# Reshaping a nanobody against a short-chain dehydrogenase

The nanobody covers a patch of loops and helices on an NAD(P)-dependent dehydrogenase from Actinomycetes. On this surface, positively charged lysine and arginine side chains lie alongside proline, tyrosine and leucine.

Target sequence: MTATYDYTGKSVLVTGGTKGIGAGIARAFQEAGAEVTVCARTPPASDEFRFVQADVRVPEDVERLVAGFDRLDVVVNNAGGSPYAPLEGTSPRLHARVIELNLTAPLLVAQYAYPLLAAARGAIVMIGSSSGTRPSPGTSAYGAAKAGLHHLARCLAAEWAPHVRVNTVIVGLAATESAAGHYGEHGDGRLGAAIPAGRLATPEDVARACLWLSVPGYVTGAEVRVDGGGEIPYWRHLAGDLAAESAPSRPESALQKGGAPAPPRTLTG

Starting nanobody: QVQLVESGGGLVQAGGSLRLSCAASGSILSSLWTGWYRQAPGKQRELVAAIDSDDWIDYADSVKGRFTLSRDNAKNTVYLQMNSLKPEDTAVYYCNVQFSGNYWGQGTQVTVSS

Predicted structure:
């Protein structure tokens, strides 16, 4: 069973839509019949979508990007990401840039797009992150920016109702499209085992939520988790390792699991 | 699975140069934040240089002007050109790719003798 959407005659902007999750979102809207525009600082290798070169951190670029539309029905604020950036061991310039890309840029895009979105009675989807809802050591600036982004979306939803709906897709551990075939059979090995659904999210998983949230209706100010049930606490993996080793003590408080410990931290791109 | 292989380390005299390479399986480097990190004995791992998916690059103050990060998407490889090397640059150098989780290579040793 599948859900289908008809976006014929609708105009959609996906920021950071040339790669990864953003390209998957853009493709899903295009397959639904939308006229899709993507933007990034660097031109894509393919011409799959209408492309506008823009740095969404720069107000003048955002103004020019939006001025290129006759109508705009949906904006997906997807551009984002962060390196592994422990706070004390990373330059202040990089921390500031991470905050700009993940919080300031979506704000600017929303601000400039509002007149067109209001005229179309359209919608904004913010691509958030589980790093904005729980601690993310090694990406604290990113996590702070995403927490701010989630709250910004709630504020704008209340402020812009009933003219523009604003919702957030909170993405958990996700795979890039360049590795999608690798994850489709088993998930991403150790990371997949940390997720109740047993696999990483794909760009298609995120895109389905974007399609649903962008349909006109009663949903605004919502946060939709696309995270496969979240993350299994690390201590449960340790308890499962003890159970697998024929635990000599009584570990009734421990949970059963099948995998090895998952040392990498959660980050999204 | 994502696999990262660093190479190009070695022993070099102060003032010399080395070029490190980080090769990845698949075409993932063009879509992700990639960084070079280093760790000297008894010290914390520190970020040396990072590049985002749109080719914005940042360097640690200690290496700015001496190190150059570049990316070759056709070869799915990120490079760190290290010039004017100093003994304090001695460390194990790691590359990292950031998406769902941190992916590290095994590291390559750089030793700068006086």
């Amino acid at each position: 069973m599948t859900a289908t959407y008809d976006y014929t005659g609708k105009s959609v902007l996906v920021t950071g839509g040339t790669k990864g999750i953003g390209a998957g979102i853009a493709r899903a809207f295009q397959e639904a019949g939308a006229e899709v525009t993507v933007c990034a600082r660097t031109p894509p290798a393919s011409d799959e979508f209408r492309f506008v070169q823009a740095d969404v951190r720069v107000p003048e670029d955002v103004e020019r990007l939006v001025a290129g539309f006759d109508r705009l029905d949906v904006v997906v604020n997807n551009a984002g990401g962060s390196p592994y950036a422990p706070l004390e061991g990373t330059s202040p310039r990089l921390h500031a840039r991470v905050i700009e890309l993940n919080l300031t840029a979506p704000l600017l895009v929303a601000q400039y797009a509002y007149p067109l979105l209001a005229a179309a009675r359209g919608a904004i989807v913010m691509i958030g992150s589980s790093s904005g809802t729980r601690p993310s050591p090694g990406t604290s600036a990113y996590g702070a920016a995403k927490a701010g982004l989630h709250h910004l979306a709630r504020c704008l939803a209340a402020e812009w109702a009933p003219h523009v709906r604003v919702n957030t897709v909170i993405v958990g551990l996700a795979a890039t499209e360049s590795a999608a075939g690798h994850y489709g059979e088993h998930g991403d090995g150790r990371l997949g085992a940390a997720i109740p659904a047993g696999r990483l999210a794909t760009p298609e998983d995120v895109a389905r939520a974007c399609l649903w949230l962008s349909v006109p209706g009663y949903v605004t100010g919502a946060e939709v988790r696309v995270d496969g049930g979240g993350e299994i606490p690390y201590w449960r993996h340790l308890a499962g390792d003890l159970a697998a080793e024929s635990a000599p003590s009584r570990p009734e408080s421990a949970l059963q699991k099948g995998g090895a410990p998952a040392p990498p931290r959660t980050l999204t791109g | 699975q994502v696999q990262l292989v660093e190479s190009g380390g070695g022993l070099v005299q102060a003032g010399g140069s080395l070029r490190l390479s980080c090769a990845a399986s698949g075409s993932i480097l063009s879509s992700l934040w990639t960084g070079w990190y280093r760790q000297a004995p008894g010290k914390q791992r520190e970020l040396v240089a990072a590049i985002d998916s749109d080719d914005w690059i940042d360097y640690a103050d200690s290496v700015k002007g001496r190190f150059t990060l570049s990316r070759d998407n056709a070869k799915n490889t990120v490079y760190l050109q290290m010039n004017s090397l100093k003994p304090e640059d001695t460390a194990v150098y790691y590359c990292n790719v950031q998406f769902s989780g941190n992916y590290w290579g095994q590291g390559t040793q750089v030793t700068v003798s006086s």

Structures and outcomes are all computed rather than measured, with each effect reflecting how a model rates the predicted interface. Numbering runs sequentially along each chain, without an antibody scheme. Every change is made in the binder, and each round is compared with the parent sequence, the best design so far.

## Round 1: D58V

It would seem that D58V leaves predicted affinity about where it was. In CDR2, D58 forms a hydrogen bond with target S91 and a salt bridge with target R93. Valine keeps only the packing against target L94, suggesting that those polar bonds bring little net benefit. The parent sequence stays.

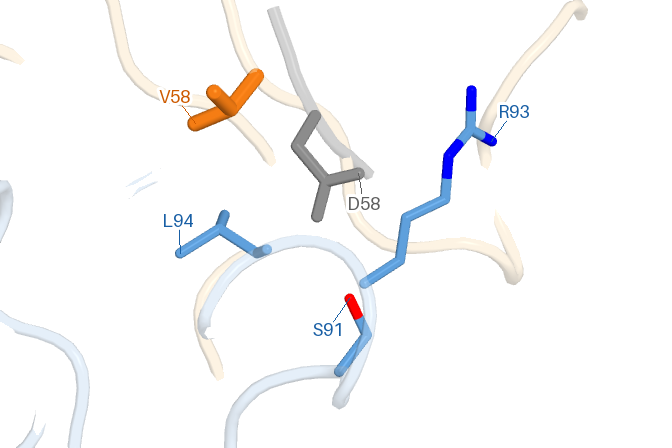
D58V beside target S91, R93 and L94, with the old side chain gray, the new one orange and target residues blue. Each close-up shows one of several predicted models, with close polar atoms joined by dashes; the text goes by what most predictions agree on, which may be fewer bonds.

## Round 2: Q98N, F99Y and N102H

Upon these CDR3 changes, the complex is predicted to form about as readily. N98 hydrogen-bonds to the backbone of target S82, Y99 bonds to target T176, and H102 still rests against target Y84. New hydrogen bonds may only repay the cost of displacing water. None of the changes is kept.

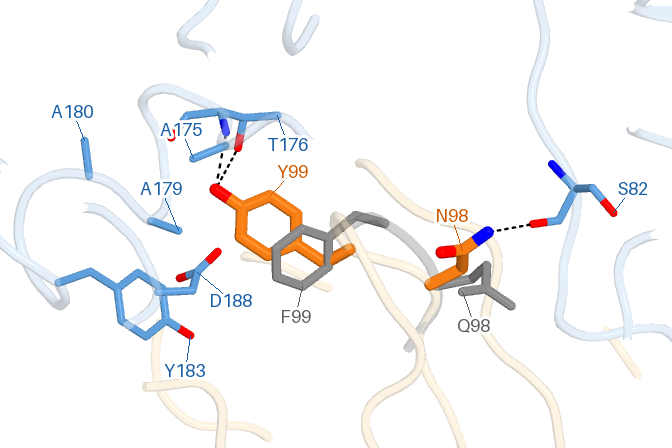
F99Y and Q98N near target S82, A175, T176 and A179.

## Round 3: S53D, S100N and G101I

With S53D, S100N and G101I, binding rises, per the model, and all three carry forward. In CDR3, I101 lays a hydrophobic side chain against target L191, which glycine only grazes, while N100 adds a hydrogen bond to target Y183. Binder Y103 also engages that tyrosine, although position 53 in CDR2 loses its backbone bond to target K19. The CDR3 contacts plausibly explain the gain, but no single change can take the credit.

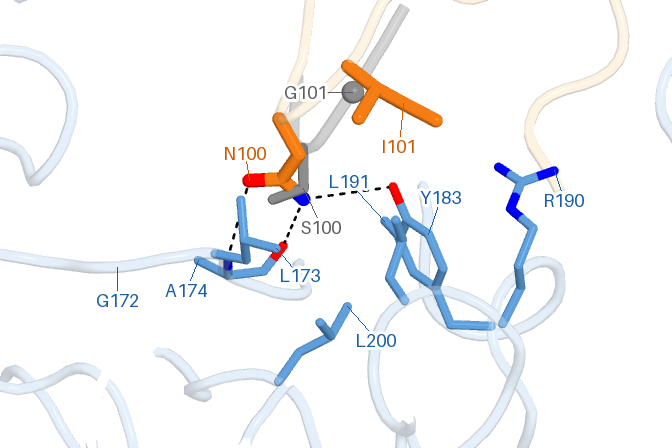
S100N and G101I near target L173, A174, Y183 and L191.

## Round 4: D54W, W56D and Y103I

If the binder receives D54W, W56D and Y103I, it is expected to bind less strongly. The pose shifts, with W54 packing around target A40 and D56 pairing with target R41, R57 and R97. These gains may not repay the lost aromatic contacts of W56 with target L94 and R97, and of Y103 with target Y183. The changes are dropped.

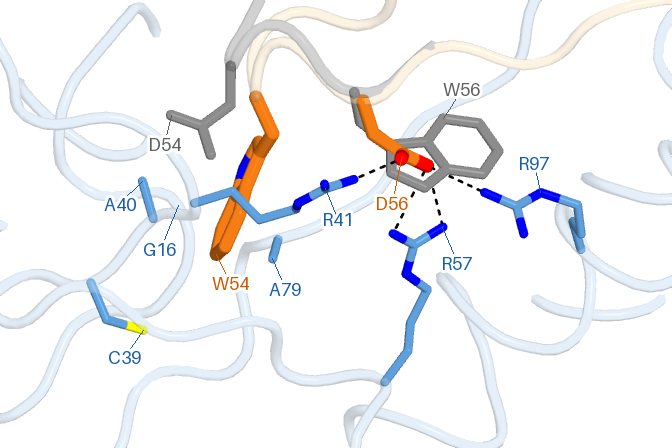
D54W and W56D near target A40, R41, R57 and R97, with the old binder overlaid on the new pose.

## Round 5: L32D

L32D, within CDR1, favors binding in the prediction and joins the parent sequence. Leucine has no stable partner here, whereas aspartate forms a salt bridge with target K19. As the binder resettles, its D53 and the backbone of its S31 reach the same lysine. Surrounding this positive charge with carboxylates appears to outweigh lost contacts with target H182 and T139.

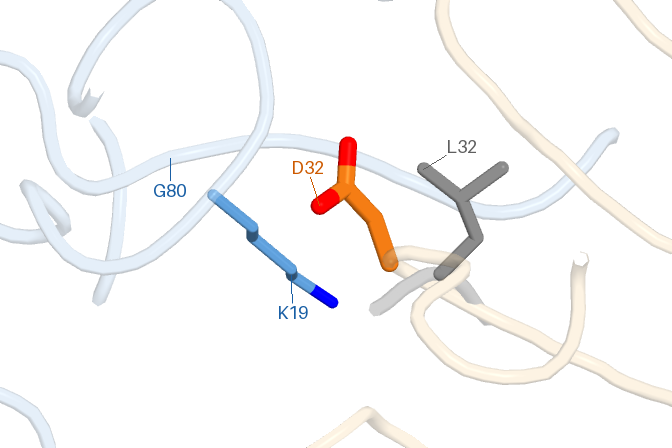
L32D beside target K19 and G80.

## Round 6: S27T, W56Q and D58A

If S27T, W56Q and D58A are engineered in, the target is predicted to find the binder a looser partner. T27 in CDR1 gains a hydrogen bond to target S178, but Q56 leaves target L94 and R97 for R41, and A58 cannot make aspartate's polar bonds. Since valine is tolerated at 58, losing the broad tryptophan ring is a plausible cause. The set is discarded.

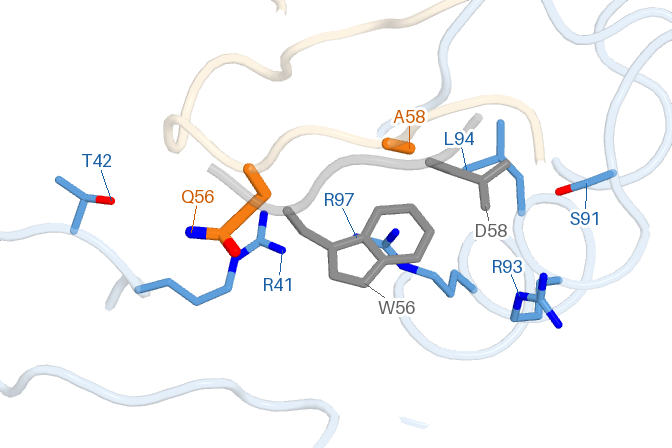
W56Q and D58A near target R41, R93, L94 and R97.

## Round 7: D54Y, D58E and N102S

D54Y, D58E and N102S would seem to leave computed affinity lower, so none is kept. Y54 still lies against target R41 but gives up a negative charge and the hydrogen bond to target T42. E58 preserves aspartate's partners, and S102 loses a faint contact with target Y84. The shifted pose also breaks backbone bonds from the binder to target G89 and R93, which may contribute.

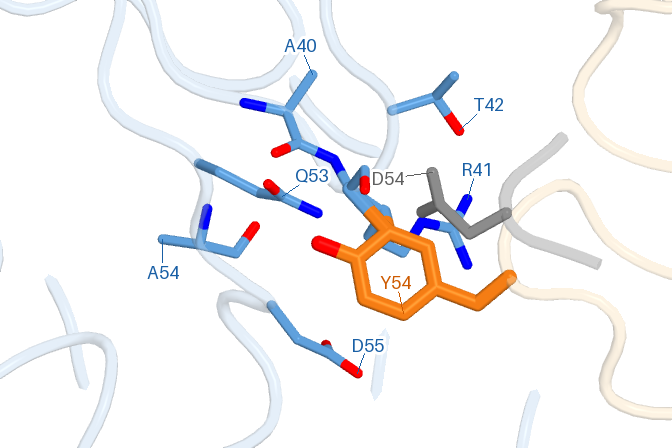
D54Y beside target R41, T42 and D55.

## Round 8: S27A, D58Y and Y103R

Upon S27A, D58Y and Y103R, the modelled complex forms less readily. A27 touches target H182, while Y58 trades polar bonds for packing. R103 leaves target Y183 and pairs with target D188, but also approaches target R190, where repulsion could offset the salt bridge. The parent sequence stands.

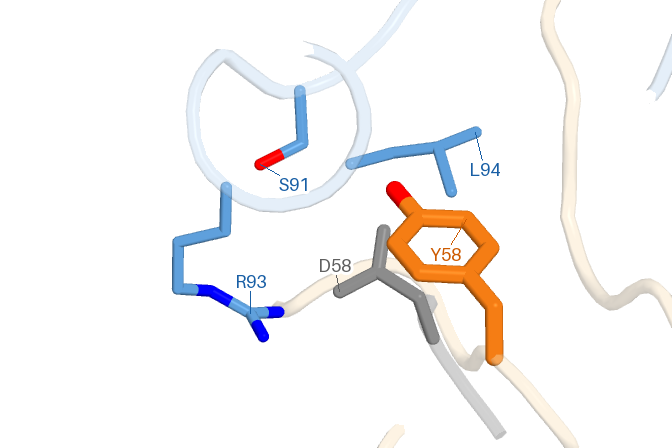
D58Y beside target S91, R93 and L94.

## Round 9: S27E, D32N and N100V

With S27E, D32N and N100V, binding drops, per the model. E27 scarcely reaches the target, and V100 moves from target A174 to L191. Asparagine at 32 keeps aspartate's shape without its charge, and both salt bridges to target K19 disappear, a likely cost. These changes are set aside.

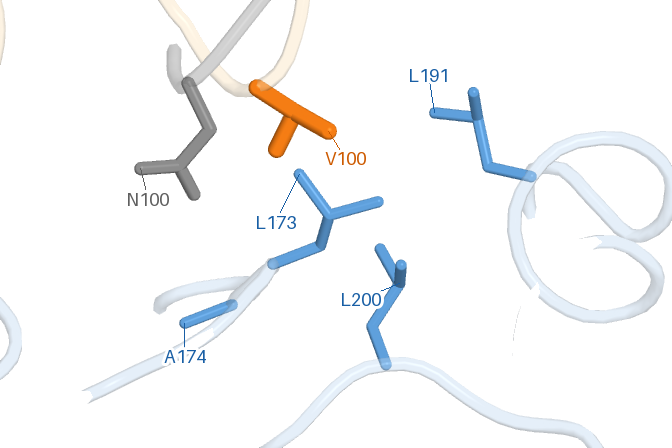
N100V near target A174 and L191, with the old binder overlaid on the new pose.

## Round 10: Y59F

If the binder carries Y59F, it is predicted to bind less strongly, so tyrosine stays. Either CDR2 residue bonds to target R93 through its backbone. Binder D58 slips off target L94 while binder N102 settles against target Y84. These contacts do not clearly explain the decline.

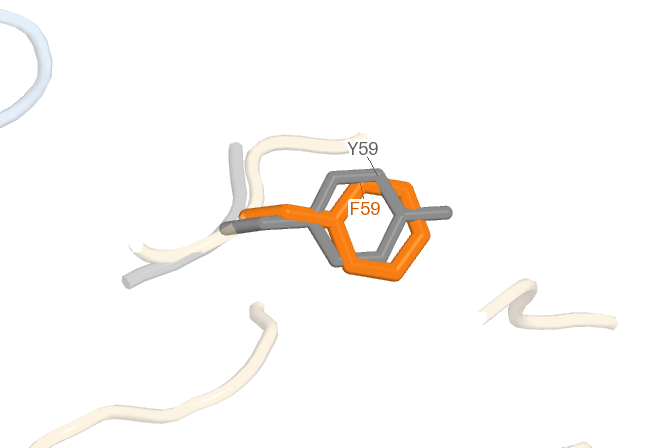
Y59F, with no target residue close enough to draw.

## Round 11: Y103F

Y103F, within CDR3, has a roughly neutral influence on predicted binding and is not adopted. Without the hydroxyl, the ring loses steady contact with target Y183, so that contact appears dispensable.

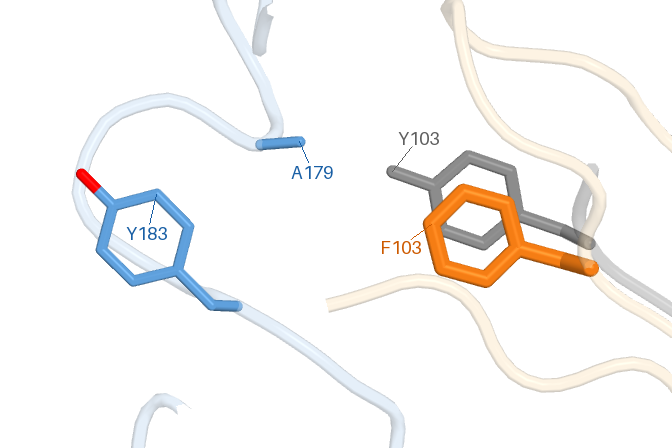
Y103F near target A179 and Y183.

## Round 12: Q98N

If Q98N is introduced alone, the target is expected to find the binder an essentially unchanged partner. The shorter amide loses glutamine's hydrogen bond to the backbone of target S82, which apparently contributes little. The parent sequence keeps Q98.

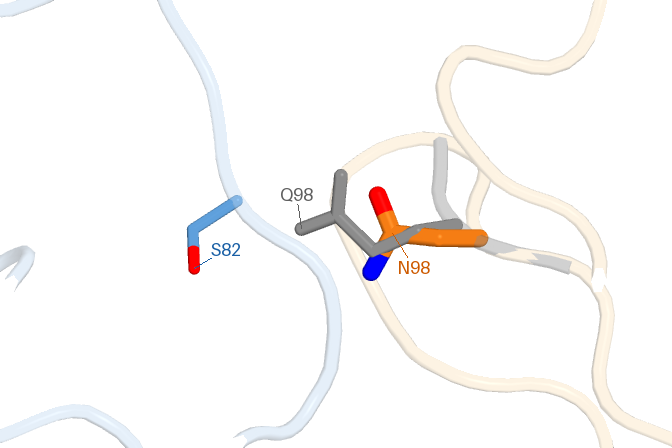
Q98N beside target S82.

## Round 13: S31A

It would seem that S31A leaves predicted affinity higher, and it carries forward. This CDR1 position loses its backbone bond to target K19, and binder L47 loses one to target G89 as the pose shifts. The contacts offer no explanation for the gain, though alanine may suit the loop's shape.

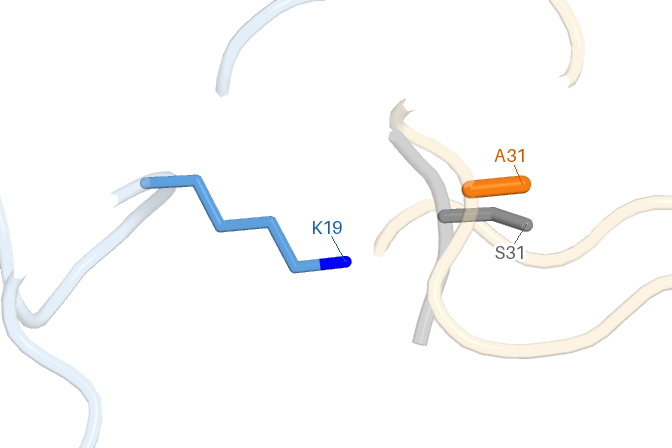
S31A beside target K19.

## Round 14: S30N, A31Y and D53V

Upon S30N, A31Y and D53V, the complex is predicted to form less readily. Y31 gains a backbone bond to target K19, but N30 loses one, and uncharged V53 cannot keep the salt bridge. A weaker hold on the lysine is a reasonable inference, and the changes are dropped.

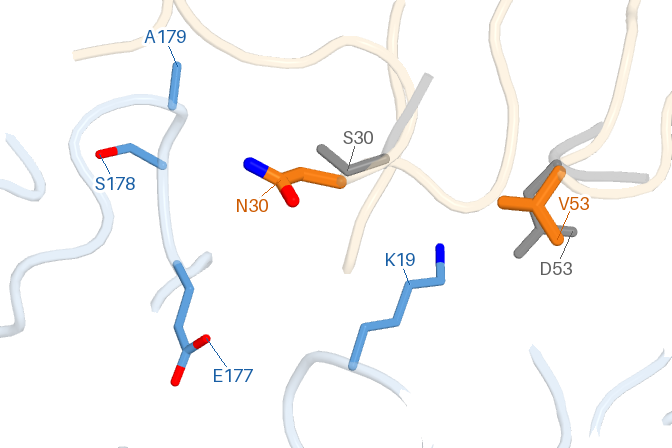
D53V and S30N near target K19, E177 and S178.

## Round 15: D32E, D53N and N100Q

With D32E, D53N and N100Q, binding drops sharply, per the model. Q100 rests against target A174, but neither the longer E32 nor the neutral N53 pairs with target K19. In the shifted pose, binder D52 and D54 also lose their salt bridges to target R41. Reach may therefore matter as well as charge. The parent sequence stays.

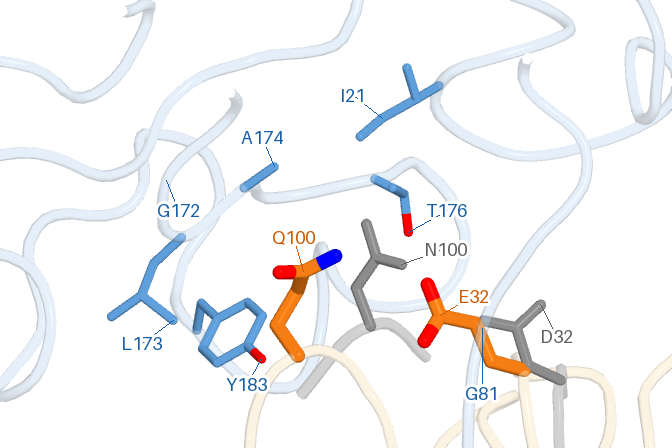
N100Q and D32E near target I21, G81, A174 and T176.

## The resulting design

The best design combines S31A, L32D, S53D, S100N and G101I. It is predicted to bind far better than the starting nanobody, with a confidently modelled interface.

Final sequence: QVQLVESGGGLVQAGGSLRLSCAASGSILSADWTGWYRQAPGKQRELVAAIDDDDWIDYADSVKGRFTLSRDNAKNTVYLQMNSLKPEDTAVYYCNVQFNINYWGQGTQVTVSS

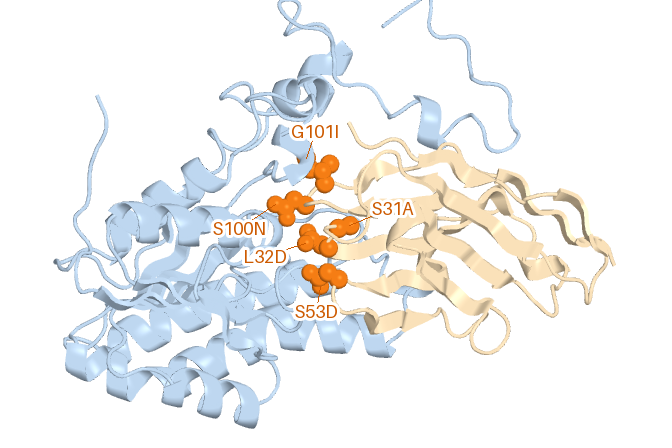
The final complex, with the target pale blue, the binder pale orange and side chains that differ from the start as orange spheres.

## What this target wants

The predictions favor short acidic side chains facing the target's positive charges: binder D32 and D53 at target K19, and binder D52 and D54 at target R41. They also favor alanine at binder position 31. Of these, only D32 and A31 are supported by isolated changes.

Hydrophobic packing completes the favored interface. Binder W33 and W56 meet target L94, framework Y37 and W104 meet target Y84, and binder I101 meets target L191 and L200. Binder positions 58, 98 and 103 tolerate valine, asparagine and phenylalanine, respectively.

The predictions disfavor Y59F, along with combinations that replace binder W56 or disturb the aspartates at 32, 53 or 54, even when new contacts appear elsewhere.